# Mutating a minibinder against a Trm112 family protein

The target is a Trm112 family protein from a Planctomycetales bacterium.

Target sequence: MDDQWLATLRCPVSGQNLRRMTGDEHRALNEQIVAGTVFTRVGTRVQQPIDDGLCTLDGNWLYPIVAAIPQLVAAEAIELTARQSASPPVPDNSMKEVRER

Starting binder: SEEEEEEEEEEEEEEEEMKKAIRKLYRMQKRIYRRYKKKLEELKEELEKEGGKSEELKREIEELKKELENMQANLETLEKLLN

Modelled complex:
């Protein structure tokens, strides 16, 4: 029962359903985090291993679970593809902090 | 029986912890939703000031609308789970 309600939630970025990452996925992700090769959607490097998370069914996005609460925030979504290691800054994304000019 | 009472207590504790998590998630998501909605209106005003010509702002607005739709669906789901 505890995980069934999580399956009803959608990825804020893609709208896909979510699932809990497996233990193998968890270990592999944390190894990549320690290596410094994991980034969020907005290009922030993930600096700390995570305890748990929800990922999209296609395996592209992950949201950490912190204190039993999934952090379903589009800007903080962790990009799971190996291609993310070559991630330049997101090209001219609306998230830039230059609006006050 | 003792086993039945123990199972009922475990079920009640699990359900209460689940509802606590759902309530916390709902409050967090509602706060973020309100912030993003406000941001969307700010971006629309900025686009209007530029005469509607910035393709970057147009993409930003469309992306944020999509995110808000997904967040709204989650808020509705969470409301149903809490009722």
């Amino acid at each position: 029962m505890d995980d069934q309600w999580l399956a009803t939630l959608r990825c804020p970025v893609s709208g896909q359903n979510l699932r809990r990452m497996t233990g193998d996925e968890h270990r592999a992700l944390n190894e990549q985090i320690v290596a410094g090769t994991v980034f969020t959607r907005v290009g922030t490097r993930v600096q700390q291993p995570i305890d748990d998370g929800l990922c999209t069914l296609d395996g592209n996005w992950l949201y950490p679970i912190v204190a039993a609460i999934p952090q379903l925030v589009a800007a903080e979504a962790i990009e799971l593809t190996a291609r993310q290691s070559a991630s330049p800054p997101v090209p001219d994304n609306s998230m830039k902090e230059v609006r006050e000019r | 029986s003792e086993e039945e009472e123990e199972e009922e207590e475990e079920e009640e504790e699990e359900e209460e912890e689940m509802k606590k998590a759902i309530r916390k998630l709902y409050r967090m998501q509602k706060r973020i939703y309100r912030r993003y909605k406000k941001k969307l209106e700010e971006l629309k005003e900025e686009l209007e000031k530029e005469g509607g010509k910035s393709e970057e702002l147009k993409r930003e607005i469309e992306e944020l609308k999509k995110e808000l739709e997904n967040m709204q669906a989650n808020l509705e789901t969470l409301e149903k789970l809490l009722n």

All structures and binding effects here are model predictions, so experiments might show something different.

## M to L at position 18, Y to L at 36, E to P at 67, L to F at 78

Predicted affinity decreases sharply from the starting binder, our initial reference. There, binder M18 and L78 rest against target W5, and E67 forms a salt bridge with target R41. The mutant cannot be placed reliably, so its contacts are unknown. Proline may disrupt the second helix, but no single mutation can be blamed.

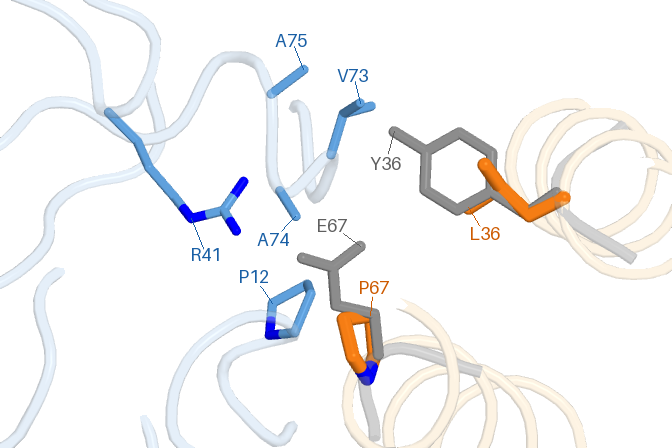
E to P at position 67 and Y to L at 36, with old side chains gray, new ones orange, and target residues including R41 and A74 blue. The close-ups each come from a single predicted structure, whose polar contacts are dashed; the discussion ignores those that don't recur across predictions.

## E to K at position 56

Predicted affinity is essentially unchanged, and the reference stays. Neither side chain at this second-helix position holds a lasting contact with the target, which probably explains why reversing the charge matters so little.

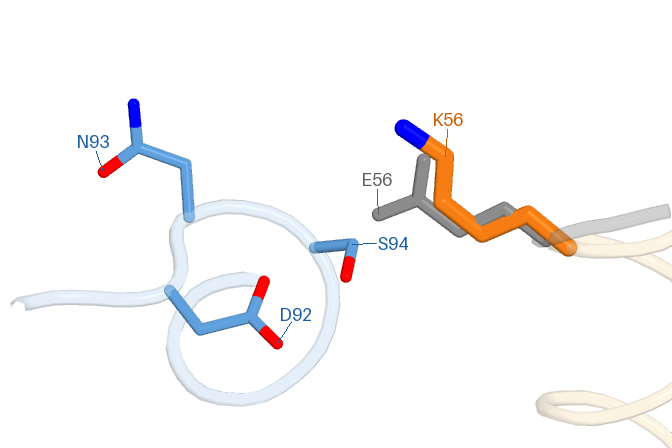
E to K at position 56, with target D92, N93 and S94.

## K to L at position 24, M to Q at 28, K to E at 39, L to W at 78

The modelled interface deteriorates greatly. Binder L24 still meets target I69, but Q28 trades methionine's packing against target I69 and Q71 for a hydrogen bond to Q71. Binder W78 contacts target L9 and L72 instead of W5 and L9, while binder N74 loses its packing against L9. Disturbed nonpolar packing on both helices is a plausible cause.

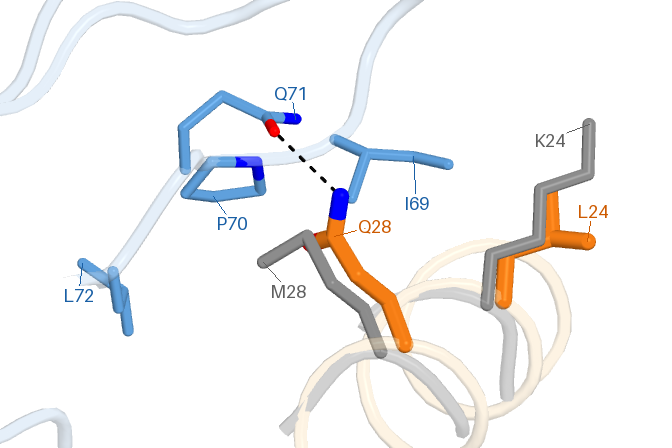
M to Q at position 28 and K to L at 24, with target I69 through L72.

## N to T at position 74

Predicted affinity holds about level, so asparagine stays. Binder N74 lies against target L9 and R10 and hydrogen-bonds to the R10 backbone, whereas threonine only grazes them. Binder L78 also loses target W5 and L9, while binder L25 gains L9. That gain may compensate, but the contacts do not fully explain the tolerance.

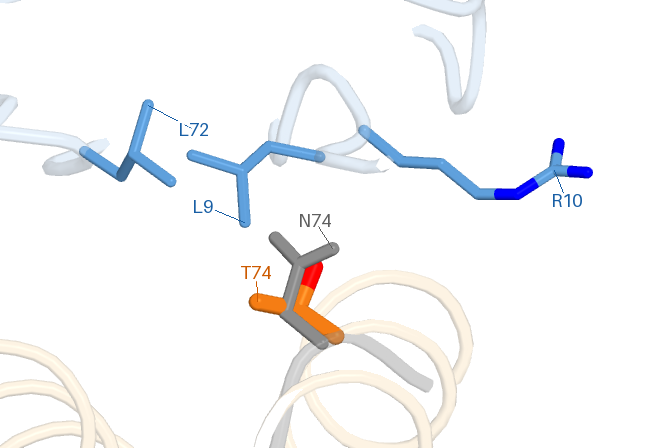
N to T at position 74, with target L9, R10 and L72.

## M to F at position 18, E to D at 60, T to N at 77, L to A at 78

A large decrease in predicted affinity follows, with no dependable binding arrangement. In the reference, binder M18 and L78 cover target W5, and T77 meets target T8. Alanine could leave a cavity and the rigid phenylalanine could crowd the tryptophan, though these effects cannot be separated.

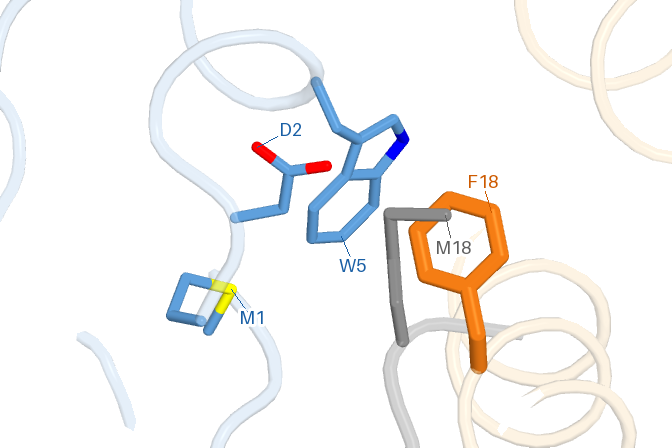
M to F at position 18, with target M1, D2 and W5.

## I to F at position 22

The modelled interface deteriorates. Phenylalanine touches target W5 as isoleucine does, but its first-helix neighbours suffer: M18 and L25 lose target W5, and M28 loses target I69. The larger ring seems to hold them away, suggesting that fit matters here as well as hydrophobicity.

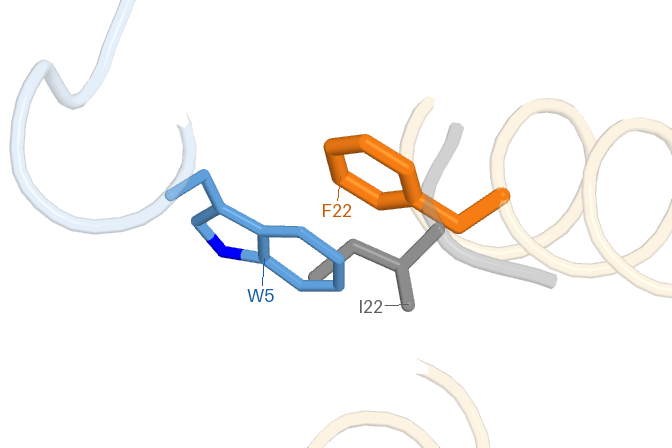
I to F at position 22, with target W5.

## K to Q at position 39, E to L at 56, E to D at 63, L to F at 81

Predicted affinity decreases. Binder positions 39 and 56 make no persistent contact before or after. The shorter D63 gives up a salt bridge to target R41, and although F81 keeps target W5, nearby binder T77 loses target T8. Which loss matters, if either, is unresolved by this mutant.

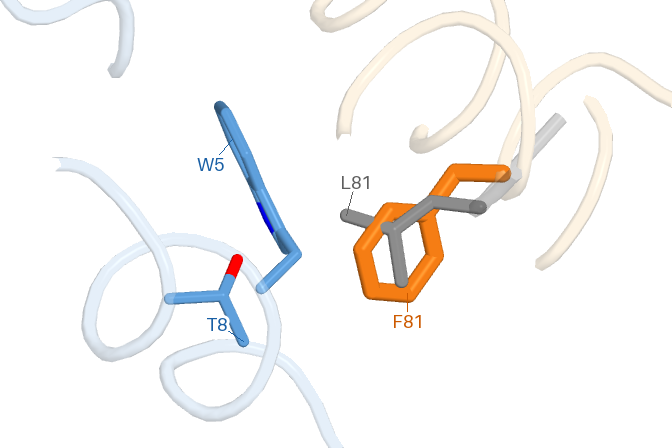
L to F at position 81, with target W5 and T8.

## E to P at position 5, M to N at 28, E to I at 63, E to D at 67

This combination lowers predicted affinity. Binder D67 preserves the salt bridge to target R41, which I63 now only brushes. The short, polar N28 lacks methionine's contacts with target I69 and Q71, and binder L78 loses target W5. Reduced packing may be responsible, as may a proline in the first helix.

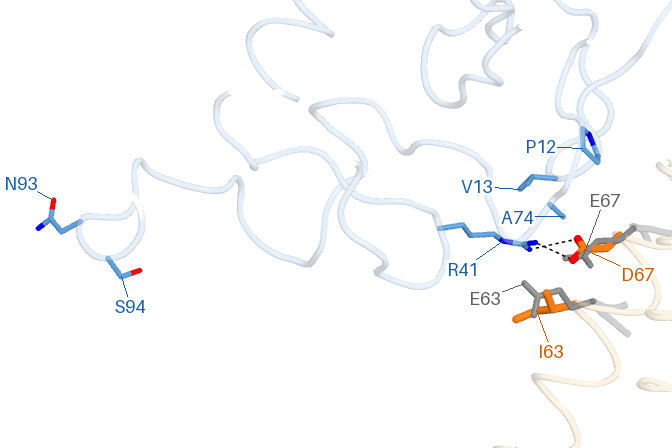
E to D at position 67 and E to I at 63, with target residues including R41 and A74.

## E to T at position 60

There is no appreciable change in predicted affinity, and the reference stands. Neither residue engages the target consistently. Binder M28 loses target I69 and L78 loses target W5, a reminder that individual contacts can disappear without an evident cost.

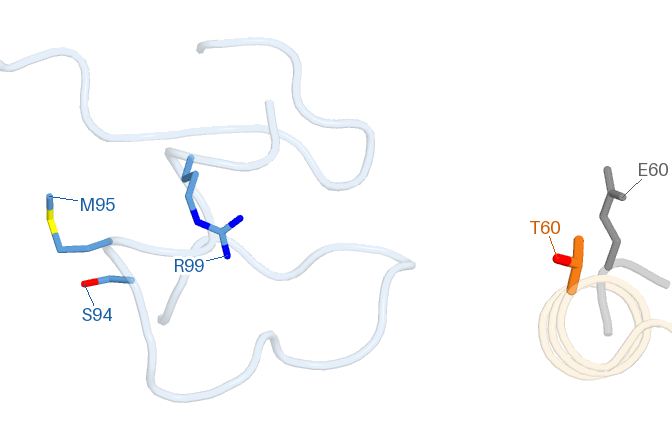
E to T at position 60, with target S94, M95 and R99.

## A to S at position 21

The modelled interface fares about the same, so the mutation is not kept. Binder A21 skims target W5 and A68, and serine adds only a faint contact with target I69. Both are probably too small to contribute much.

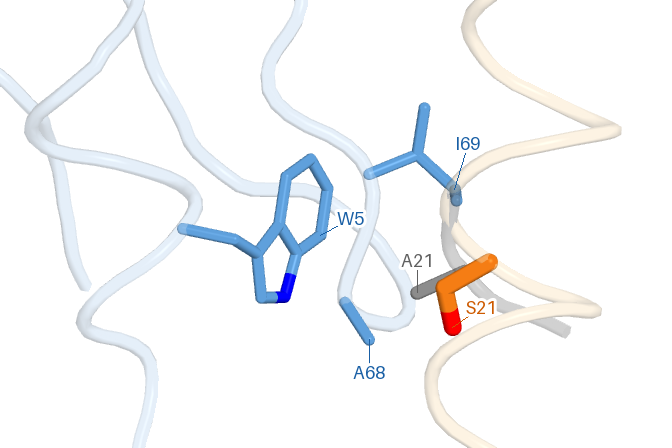
A to S at position 21, with target W5, A68 and I69.

## M to A at position 28, Q to A at 29, E to F at 67, A to E at 73

Predicted affinity decreases steeply, and the binder's placement becomes uncertain. The mutations remove side chains that contact target I69 and Q71, hydrogen-bond to the backbone of target L72, and pair with target R41. Losing these together probably leaves both helices poorly anchored.

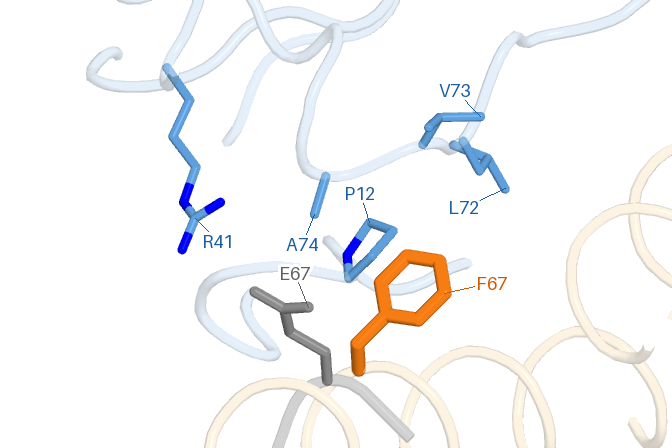
E to F at position 67, with target residues including P12, R41 and A74.

## N to W at position 70

Here the modelled interface deteriorates. Binder N70 sits against target P12 and hydrogen-bonds to its backbone. Tryptophan spreads over target R10, P12, S14 and G15 but forfeits that bond, and binder N74 stops packing against R10. Broader coverage apparently does not replace a small, well-placed polar group on this loop.

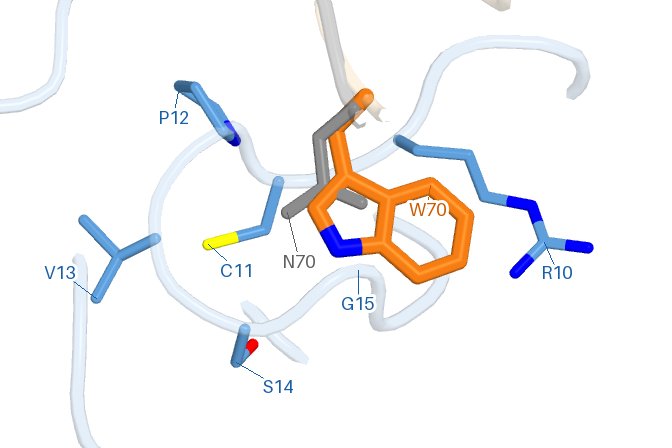
N to W at position 70, with target R10 through G15.

## E to T at position 63

Predicted affinity increases, and this mutant becomes the reference. Binder E63 forms a salt bridge with target R41, which threonine hardly reaches, so the contacts do not explain the gain. The bridge may be dispensable because binder E67 pairs with the same arginine. Its loss is therefore a weak explanation for the earlier mutants carrying D63 or I63.

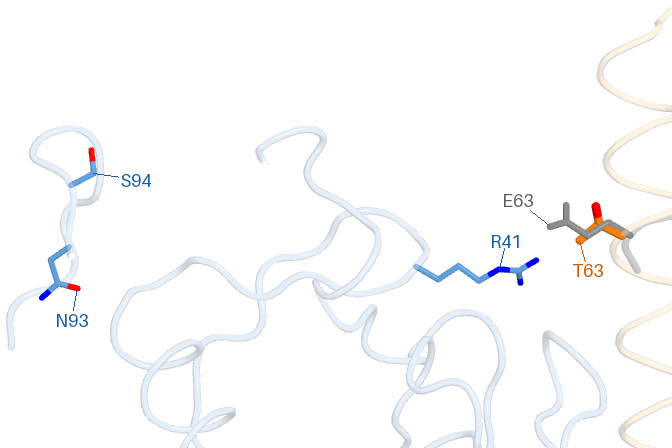
E to T at position 63, with target R41, N93 and S94.

## A to Y at position 73

The modelled interface improves, and Y73 joins T63 in the reference. Alanine makes no sustained contact from this second-helix site, whereas tyrosine reaches target R10. An aromatic ring can lie against arginine's long chain or flat charged group, which plausibly accounts for the benefit.

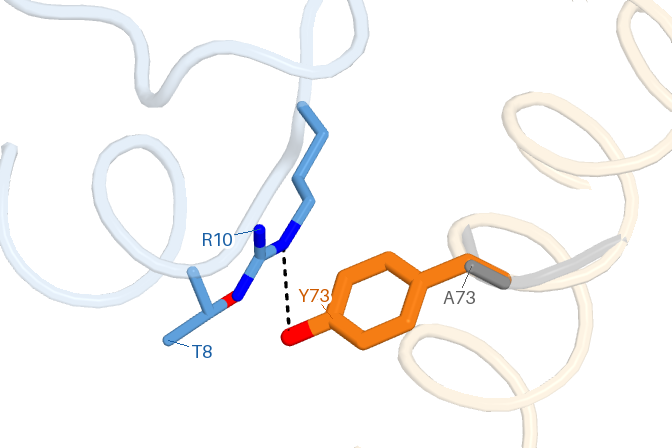
A to Y at position 73, with target T8 and R10.

## E to K at position 56, alongside T63 and Y73

Predicted affinity scarcely moves, so the reference keeps E56. Lysine now forms a salt bridge with target D92, where glutamate has no stable contact. Exposed charge pairs often gain little over their interactions with water, which may apply here.

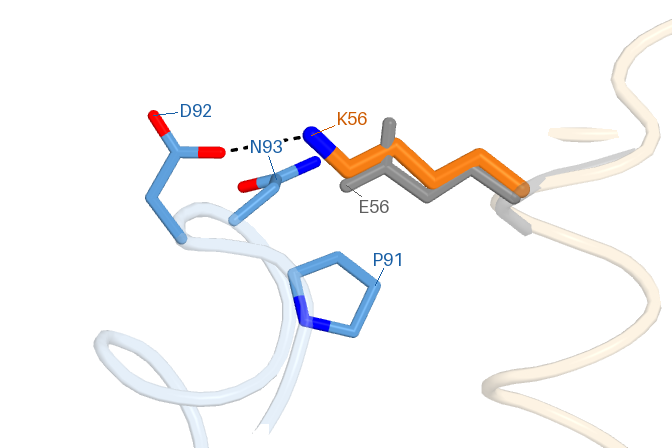
E to K at position 56, with target P91, D92 and N93 and the old binder superimposed on the new pose.

## A to D at position 21, K to V at 39, E to A at 50, E to K at 55

Predicted affinity increases, and all four mutations enter the reference. Binder D21 settles against target I69, which alanine only skims, while the other three sites stay out of regular contact. The gain comes despite binder E60 approaching the similarly charged target D92. The added packing may help, but no mutant isolates it.

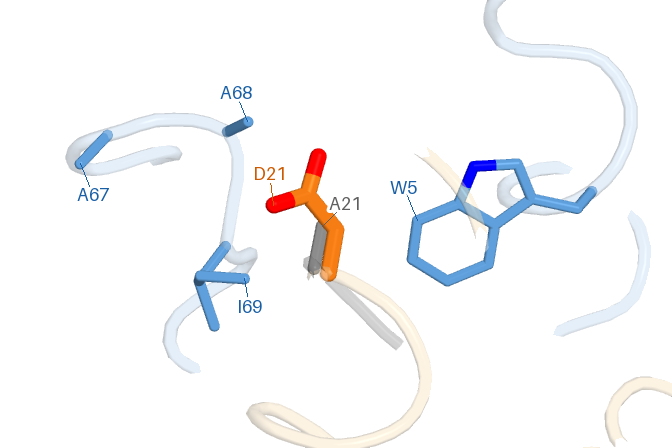
A to D at position 21, with target W5 and A67 through I69 and the old binder superimposed on the new pose.

## I to V at position 22, E to A at 42, L to D at 43, E to S at 67

The modelled interface deteriorates. Binder V22 retains target W5, but S67 exchanges the salt bridge to target R41 and packing against A74 for a hydrogen bond to the backbone of target P12. The binder shifts: its N70 bonds to the backbone of target C11, and its D21 leaves target I69. The lost bridge may matter, though aspartate at position 43 could also destabilize the binder's own fold.

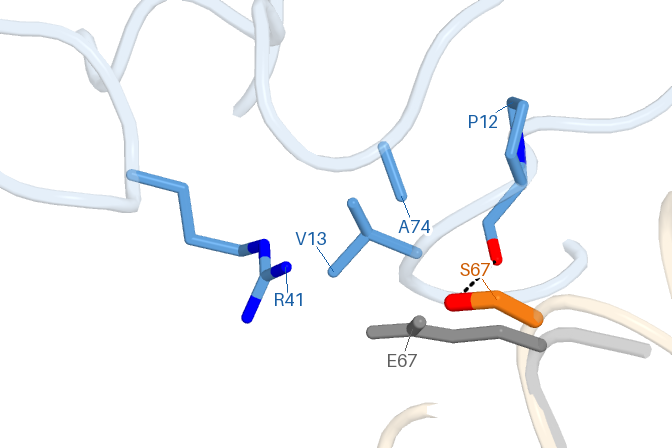
E to S at position 67, with target P12, V13, R41 and A74.

## M to W at position 71

Predicted affinity decreases by a wide margin. Binder M71 only brushes target P12, while tryptophan presses against target P12, V73 and A74. Elsewhere, binder D21 loses target I69, and E60 moves away from target D92. The ring may act as a wedge, although the contacts alone do not explain so large a drop.

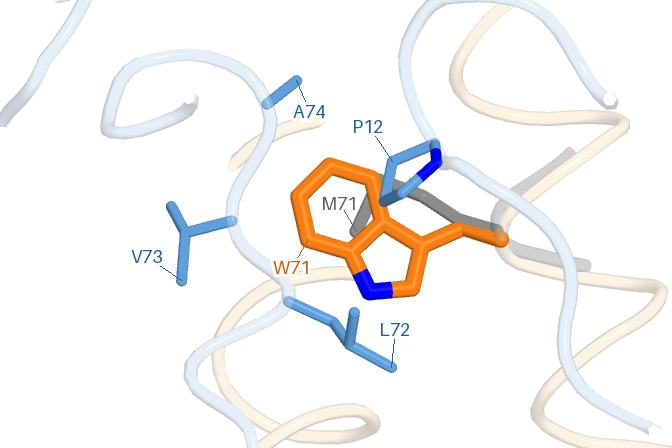
M to W at position 71, with target P12, L72, V73 and A74.

## The resulting design

The best design carries A to D at position 21, K to V at 39, E to A at 50, E to K at 55, E to T at 63 and A to Y at 73. Its predicted affinity is far above that of the starting binder, and its interface is modelled with confidence.

Final binder: SEEEEEEEEEEEEEEEEMKKDIRKLYRMQKRIYRRYKKVLEELKEELEKAGGKSKELKREIETLKKELENMQYNLETLEKLLN

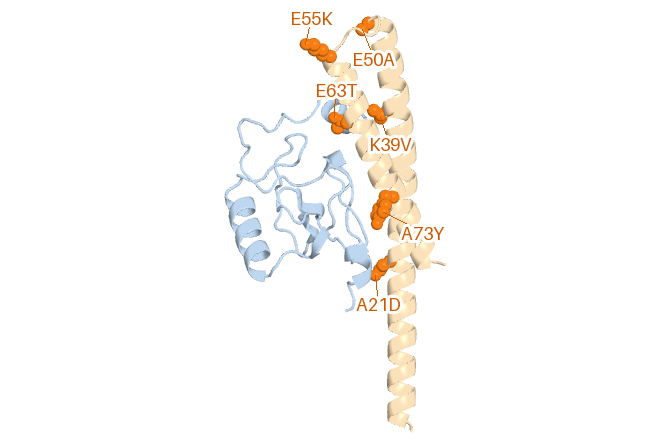
The whole final complex, with the target pale blue, the binder pale orange and side chains that differ from the start as orange spheres.

## What this target wants from a binder

The predictions favor medium-sized nonpolar side chains around target W5, supplied by binder M18, I22, L25, L78 and L81. Along the first helix, D21, K24 and L25 meet target I69, and M28 meets target Q71. Binder amides Q29, N70 and N74 hydrogen-bond to the target backbone at L72, P12 and R10 respectively, although position 74 tolerates threonine.

They also favor tyrosine at binder position 73 against target R10, and threonine over glutamate at 63. An acidic residue at 67 facing target R41 looks worth keeping, though it is never mutated alone. Reversing the charge at binder position 56 offers little.

The main thing to avoid is extra bulk where the surfaces already meet: phenylalanine at binder position 22 and tryptophan at 70 or 71 each lower predicted affinity. The aromatic ring that does help reaches a target side chain from a previously unused position.